The target was a bacterial zinc finger CHC2-type domain-containing protein.

Target sequence: MARIPEQEIERLKAEVSLQRLVEAKGVTLARQGKDWLGCCPFHADRTPSLVVSPGKNLWYCLGACATGGTVIDWVMKAERVSFRHAVELLRNDAPLTGPVVRQATVPKLAAPVGAGQSDHRRRGRR

Starting nanobody, numbered sequentially along the chain: QVQLVESGGGLVQAEGSLRLSCLVSGDSSDDIMLGWYRQAPGKQREFVARIAFNDLTKYADSVRGRFTISKDNSKKTLYLQMGSLQPEDTAVYYCRLTSGSSYWGQGTQVTVSS

Computed backbone of the complex, before any changes:
């Protein structure tokens, strides 16, 4: 398979909102200046250690994870997939944090359910 | 392409001070966090301190209050100011950059004599 074009990678980093992906993962974010803070979903944390910078569209965990990155890195860690697979997930969901996967909706007093259809429609490639 | 080069290590007496530097060279477009780790003989590498791109820091409990991490973006250099050094601080100190992947330096030896 061909390599993912550099233009496509840069487009995803610029156009996909990291804050939206983070909130879709169930992380409650509180504003602190230009950045947003929340509890990292990737390790047990009683104090906010996850920082999301909307201006840079970057995230990091200052706590036990000791990692961070772009929207692509977020999807890799959140969905436990390779770089290529993460790119494909991001390309195939517009909006990427939109509705839950094609399950029948239960009519009820629902919390916000706008989580994206992050579904594995496309195969990873190198 | 990214290289990390530590310097400033050496031999120092207990209660002394050292400042370590880590020069980050090469083109890395998404520098997320810089950090210091150390490895004493016969032990696993352990976290010492880290600083994120917005200057938020974290320290291992064993060094809090004695060590200060800082960076100078214009010089692409990470620093570790180490004070009140004890023999237990003896280790090879490594610089780490997180930028999508992790990059490590070769390490610089710090030896604290009693």
């Amino acid at each position: 398979m061909a390599r993912i074009p550099e233009q496509e990678i840069e487009r995803l980093k610029a156009e996909v909102s990291l804050q939206r992906l983070v909130e879709a993962k169930g992380v409650t974010l509180a504003r602190q200046g230009k950045d947003w803070l929340g509890c990292c979903p990737f390790h047990a944390d009683r104090t906010p250690s996850l920082v999301v910078s909307p201006g840079k569209n970057l995230w990091y965990c200052l706590g036990a994870c000791a990692t961070g990155g772009t929207v692509i890195d977020w999807v890799m860690k959140a969905e436990r997939v390779s770089f290529r697979h993460a790119v494909e997930l991001l390309r195939n969901d517009a909006p990427l944090t939109g509705p839950v996967v094609r399950q029948a909706t239960v009519p009820k007093l629902a919390a916000p359910v706008g989580a994206g259809q992050s579904d594995h429609r496309r195969r990873g490639r190198r | 392409q990214v290289q990390l080069v530590e310097s400033g290590g050496g031999l120092v007496q207990a209660e002394g001070s050292l400042r370590l530097s880590c020069l980050v060279s090469g083109d890395s477009s998404d520098d997320i966090m810089l950090g210091w780790y150390r490895q004493a003989p016969g032990k696993q590498r352990e976290f010492v301190a880290r600083i994120a791109f917005n200057d938020l820091t974290k320290y291992a409990d064993s060094v809090r209050g004695r060590f200060t991490i800082s960076k100078d973006n214009s010089k692409k250099t990470l620093y570790l100011q180490m004070g009140s050094l004890q023999p237990e601080d003896t280790a090879v100190y490594y610089c780490r950059l997180t930028s999508g992947s992790s990059y490590w330096g070769q390490g610089t030896q710090v030896t604290v004599s009693s």

All structures and binding outcomes described here were predicted by computer rather than measured.

## Trial 1: Positions 32 and 53

With Ile32→Lys and Phe53→Leu in the starting binder, predicted binding suffered. Ile32, in CDR1, had rested against the target's Leu58, Tyr60, Gly68 and Gly69, while Phe53, in CDR2, had covered target Ser53, Lys56, Leu58 and Tyr60. The variant could not be placed reliably. Either a charge on this largely nonpolar patch or the loss of the aromatic ring may have been responsible. The starting design remained the parent, the best so far.

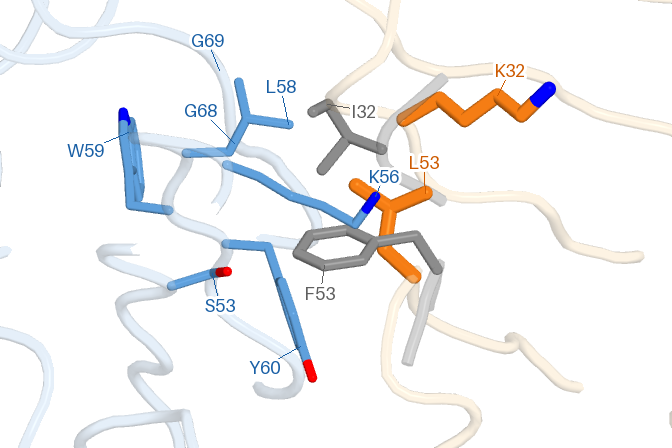
Ile32→Lys and Phe53→Leu are overlaid on the parent's pose, with old side chains gray, new ones orange and target residues, including Leu58 and Tyr60, blue. Throughout, dashed lines are the polar contacts of just the one model drawn; the text follows the consensus of the predictions, so the two can differ.

## Trial 2: Positions 96 and 98

Introduced into the parent, Arg96→Leu and Thr98→Pro impaired modelled binding. In CDR3, Arg96 had only grazed target Ala66, and Thr98 had brushed Ala66, Thr67 and Gly68. Such light contacts did little to explain why the variant lacked a dependable pose, although proline may have distorted the loop. Neither swap was kept.

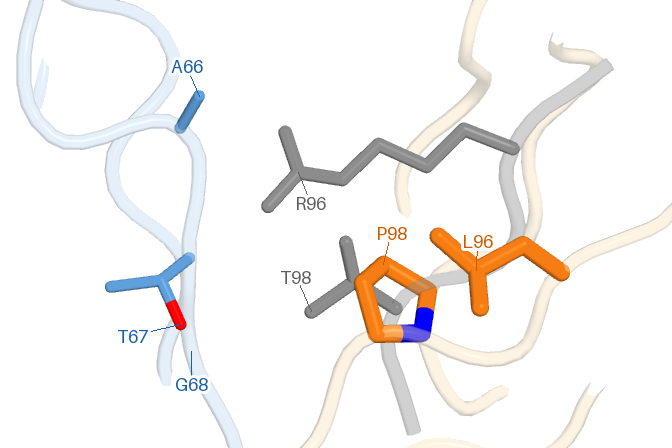
Arg96→Leu and Thr98→Pro are shown beside target Ala66, Thr67 and Gly68.

## Trial 3: Positions 56 and 58

With Leu56→Ser and Lys58→Ile, the binder was expected to hold the target less avidly. In CDR2, Leu56 had lightly met target Val51, Tyr60 and Leu62, and Lys58 had lain against Leu62. No trustworthy complex emerged to show whether the smaller serine or the branched isoleucine was at fault, and the parent stood.

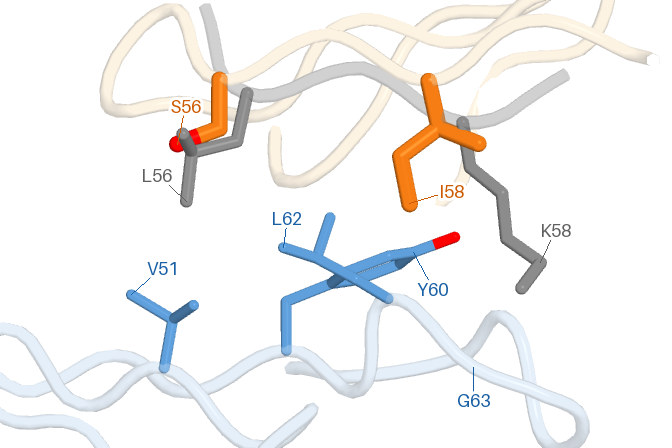
Leu56→Ser and Lys58→Ile appear with target Val51, Tyr60 and Leu62.

## Trial 4: Position 33

According to the model, Met33→Leu greatly boosted affinity. The CDR1 methionine had contacted target Ala66 and Thr67; leucine retained both and added Tyr60. Its compact, branched side chain probably fitted the space between these residues more snugly, with less flexibility to surrender on binding. This variant became the parent.

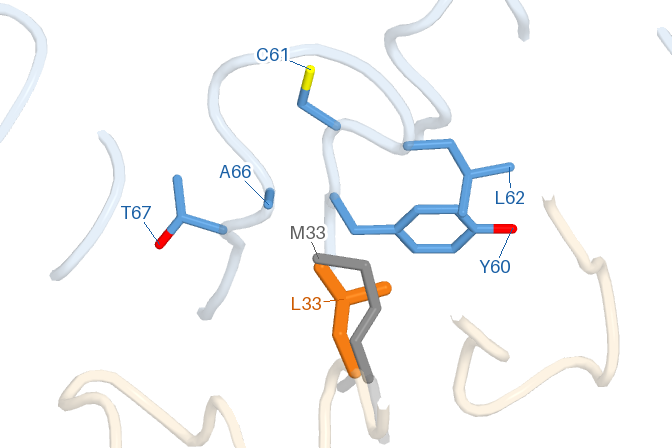
Met33→Leu is shown among target Tyr60, Ala66 and Thr67.

## Trial 5: Positions 30 and 56

For Asp30→His with Leu56→Arg, the prediction was that binding went up. Position 30, in CDR1, exchanged a salt bridge to target Lys13 for contact with target Leu58. Arg56 went well beyond the leucine's glancing contacts, forming a hydrogen bond to target Gln32 and a salt bridge to Asp35 while leaning on Tyr60. Arginine's long stem and charged tip suit an aromatic surface bordered by polar groups, although the gain could not be assigned to either swap alone. Both were carried forward.

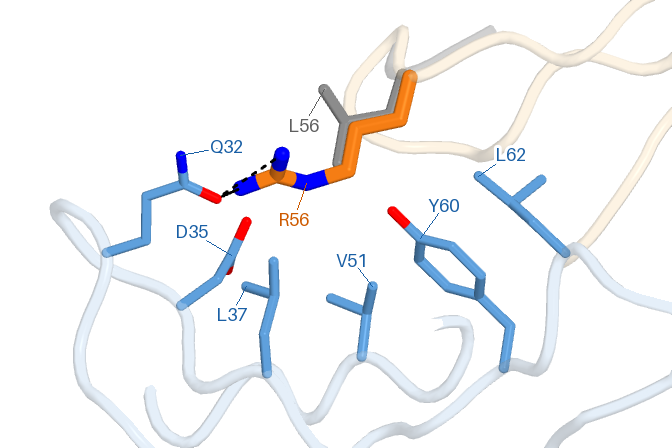
Leu56→Arg is drawn with target Gln32, Asp35 and Tyr60.

## Trial 6: Positions 53 and 100

The pair Phe53→Trp and Gly100→Arg fell far short of the parent in predicted binding. Phe53 had fitted against target Ser53, Lys56, Leu58 and Tyr60, and Gly100, in CDR3, had skimmed Thr67, Gly68 and Asp73. Both swaps added bulk, so crowding was a possible cause, but the variant's position was too uncertain to confirm it. Both were discarded.

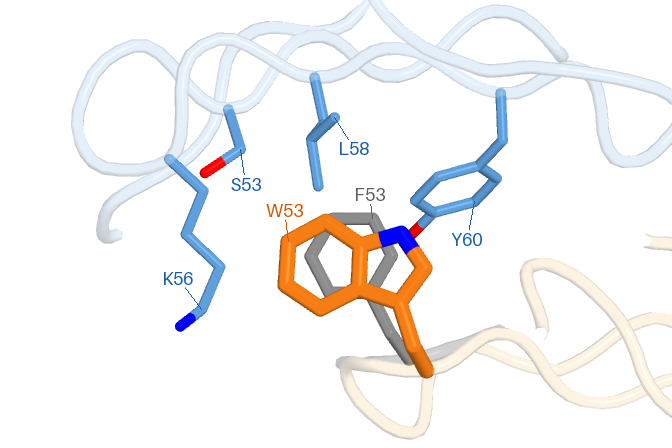
Phe53→Trp is shown against target Ser53, Lys56, Leu58 and Tyr60.

## Trial 7: Positions 33 and 56

In the case of Leu33→Phe and Arg56→Asp, computed binding suffered badly, and no credible pose was found. Phenylalanine may have been too large for leucine's place among target Tyr60, Ala66 and Thr67. Aspartate, meanwhile, put a negative charge where arginine had paired with target Asp35, which would be expected to cause repulsion. The parent was retained.

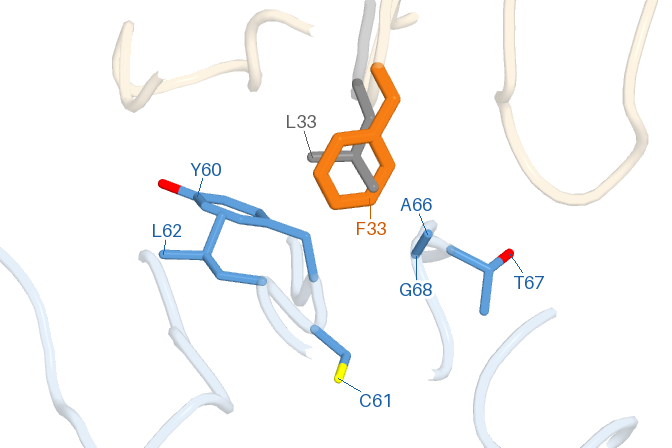
Leu33→Phe appears beside target Tyr60, Ala66 and Thr67.

## Trial 8: Positions 33 and 56

Placed in the parent, Leu33→Met and Arg56→Asp severely impaired predicted binding. The complex was again unresolved. Restoring methionine undid the favorable swap of trial 4, which had added contact with target Tyr60, so the charge reversal near target Asp35 could not take all the blame. Neither swap went forward.

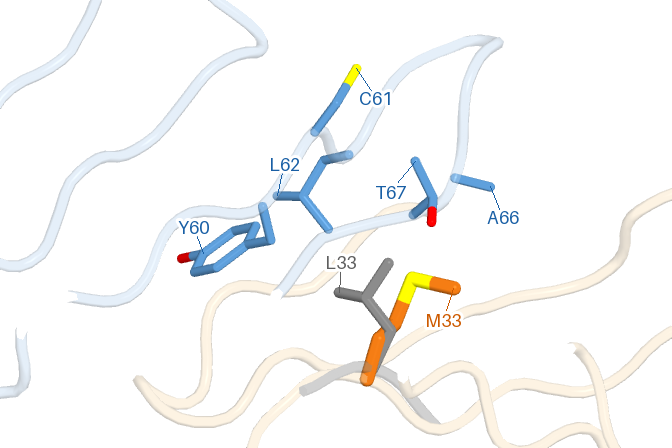
Leu33→Met is overlaid on the parent's pose near target Tyr60, Ala66 and Thr67.

## Trial 9: Positions 30 and 56

With His30→Trp and Arg56→Val, the binder was predicted to bind much less avidly, and it found no settled placement. Valine could not reproduce arginine's polar bonds to target Gln32 and Asp35, while tryptophan may have been too bulky where histidine had met target Leu58. The parent was unchanged.

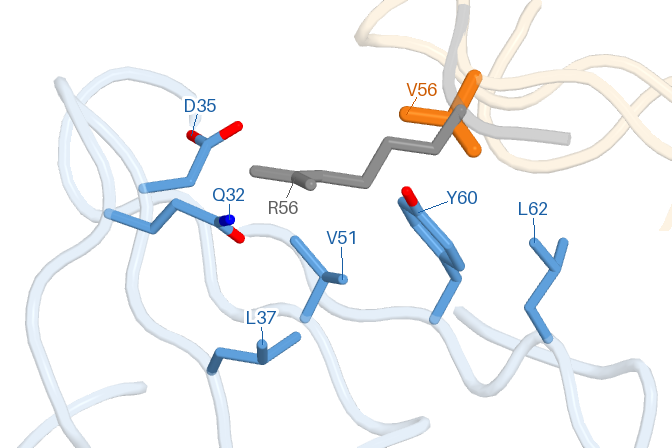
Arg56→Val is shown with target Gln32, Asp35 and Tyr60.

## Trial 10: Position 54

By the model's estimate, Asn54→Ser left affinity about the same. The CDR2 asparagine had hydrogen-bonded to target Asp35 and Tyr60 and rested on the tyrosine. Serine gave up the Asp35 bond but preserved both interactions with Tyr60, suggesting that the former was dispensable in this background. Asn54 stayed in the parent.

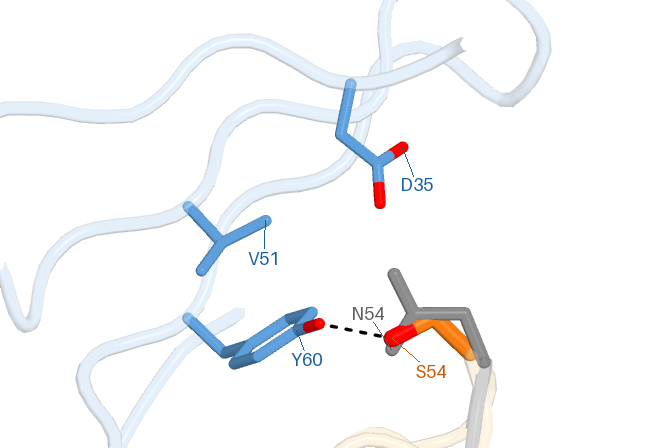
Asn54→Ser is drawn near target Asp35, Val51 and Tyr60.

## Trial 11: Positions 58 and 100

For Lys58→His with Gly100→Ala, predicted binding was sharply down. Histidine still met target Leu62, as lysine had, but Ala100 did not sustain glycine's faint contacts with target Thr67, Gly68 and Asp73. The binder's Arg96 also lost a hydrogen bond that it made in the parent to the backbone of target Ala66. Replacing the flexible glycine may have shifted CDR3, although an effect of histidine could not be excluded. The pair was dropped.

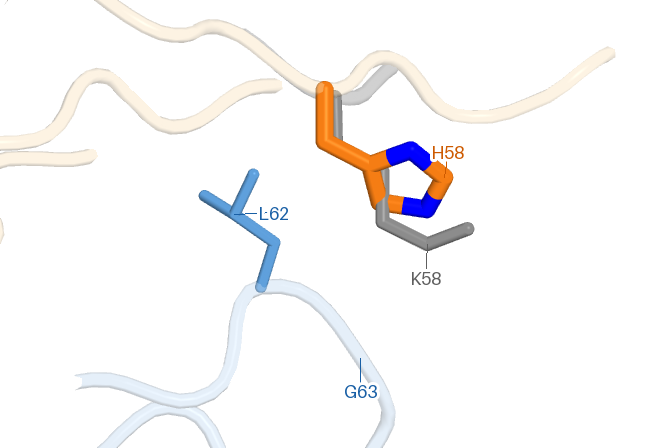
Lys58→His appears beside target Leu62 and Gly63.

## Trial 12: Positions 56 and 96

The combination of Arg56→Ser and Arg96→Trp greatly underperformed the parent in modelled binding. It removed both the arginine that engaged target Gln32 and Asp35 and the one bonded to the Ala66 backbone. Serine was probably too short to substitute, and tryptophan too different in shape, though the pose was too doubtful to tell. Both arginines were kept.

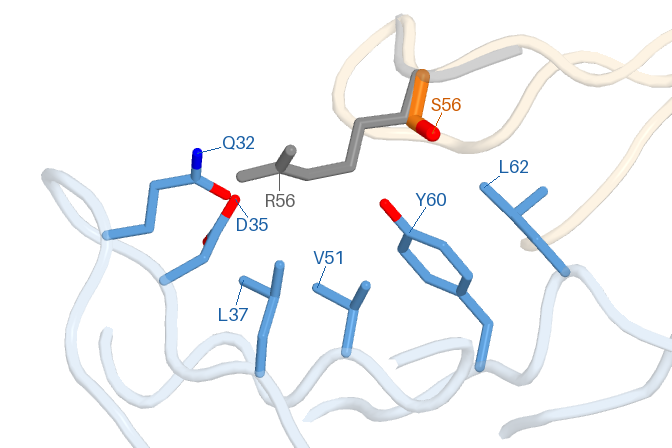
Arg56→Ser is overlaid on the parent's pose with target Gln32, Asp35 and Tyr60.

## Trial 13: Positions 53 and 56

As for Phe53→Leu with Arg56→Leu, predicted binding suffered heavily, and no convincing complex formed. Returning position 56 to leucine removed the groups that had bonded to target Gln32 and Asp35, while position 53 lost the ring that had covered target Leu58 and Tyr60. Hydrophobic character alone was apparently insufficient at one or both sites. The parent stood.

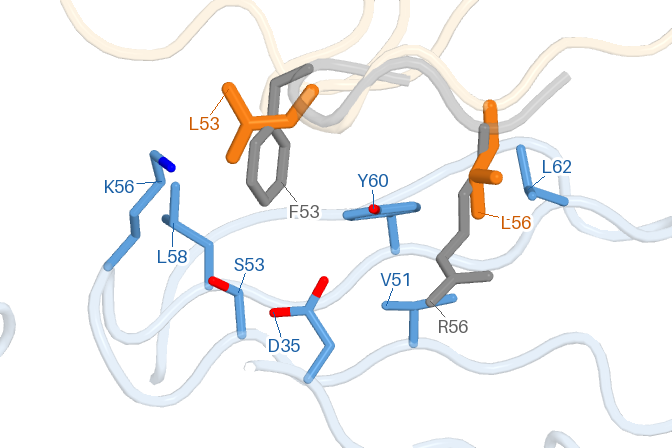
Phe53→Leu and Arg56→Leu are shown with target Asp35, Lys56, Leu58 and Tyr60.

## Trial 14: Positions 54 and 58

Built into the parent, Asn54→Thr and Lys58→Ala boosted computed binding. Like serine, threonine relinquished the bond to target Asp35 but still hydrogen-bonded to Tyr60 and sat against it. Alanine maintained contact with target Leu62. Threonine's methyl group may have improved the fit, or removing a flexible, charged chain beside Leu62 may have helped, but the contacts did not distinguish these possibilities. Both swaps entered the parent.

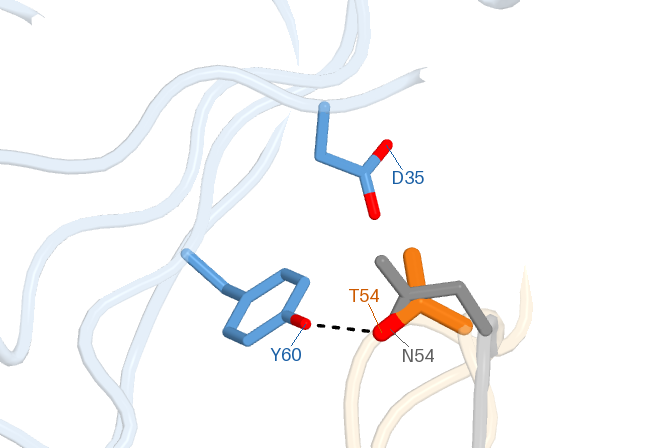
Asn54→Thr is shown near target Asp35 and Tyr60, with the old binder laid onto the new pose.

## Trial 15: Position 54

With Thr54→Ile, the binder was expected to bind far less avidly. Isoleucine still lay against target Tyr60 but could not hydrogen-bond to it, and the bond from binder Arg96 to the target's Ala66 backbone also disappeared. Since asparagine, serine and threonine had all bonded to Tyr60, a polar group here probably helped hold the interface in register. Threonine was retained.

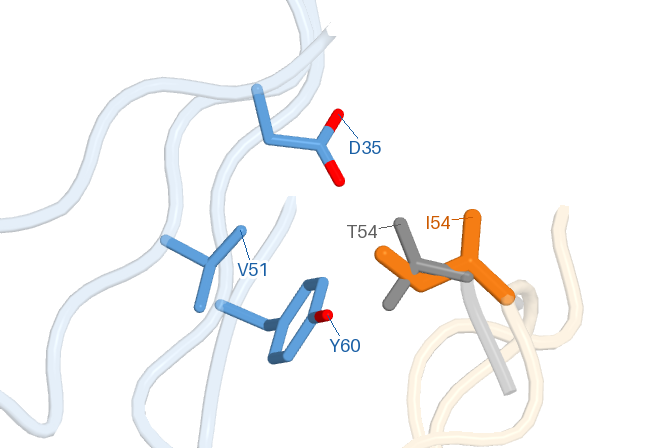
Thr54→Ile is drawn with target Asp35, Val51 and Tyr60.

## Trial 16: Positions 33 and 50

In the model, Leu33→Pro and Arg50→Leu markedly lowered affinity, leaving the pose undetermined. Arg50, in CDR2, had hydrogen-bonded to the backbone of target Leu62 and Gly63 and lain along Leu62 and Ala66; a leucine side chain could offer no such bonds. Proline may also have distorted the binder's backbone and forfeited Leu33's fit against target Tyr60, Ala66 and Thr67. Neither swap was adopted.

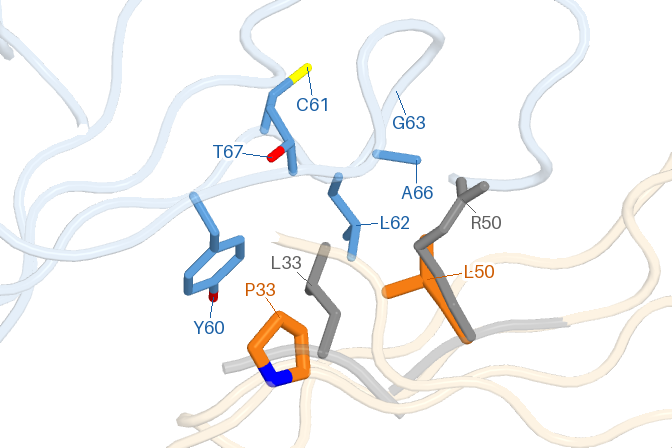
Leu33→Pro and Arg50→Leu are overlaid on the parent's pose near target Tyr60, Leu62, Gly63 and Ala66.

## The final design and the target's preferences

The best design came from trial 14 and carried Asp30→His, Met33→Leu, Asn54→Thr, Leu56→Arg and Lys58→Ala. It was predicted to bind far better than the starting nanobody, with a confidently modelled interface.

Final sequence: QVQLVESGGGLVQAEGSLRLSCLVSGDSSHDILLGWYRQAPGKQREFVARIAFTDRTAYADSVRGRFTISKDNSKKTLYLQMGSLQPEDTAVYYCRLTSGSSYWGQGTQVTVSS

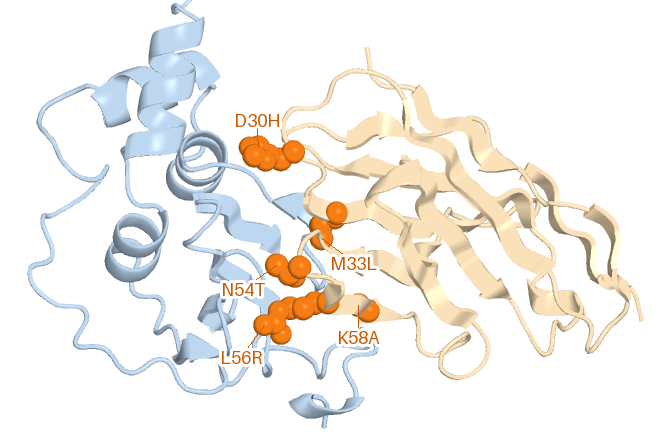
The whole final complex is shown with the target pale blue, the binder pale orange and side chains that differ from the start as orange spheres.

The predictions favored a binder organized around target Tyr60, which was contacted by the binder's Ile32, Leu33, Ala52, Phe53 and Thr54. Single swaps gave the clearest guidance: leucine was much preferred to methionine at position 33, and position 54 called for a small polar side chain able to hydrogen-bond to the tyrosine.

Around this center, the favored design used arginines to reach polar partners: Arg56 for target Gln32 and Asp35, Arg50 for the backbone of Leu62 and Gly63, and Arg96 for that of Ala66. The binder's His30 and Thr98 met target Leu58 and Thr67, respectively, and a small alanine at position 58 sufficed against target Leu62.

The predictions argued most directly against a nonpolar isoleucine at position 54. They also discouraged replacing these arginines, Ile32, Phe53 or Gly100, placing an acid near target Asp35, and introducing proline at 33 or 98 or a large ring at 30 or 33, although those cautions rested on paired swaps whose separate effects remained unknown.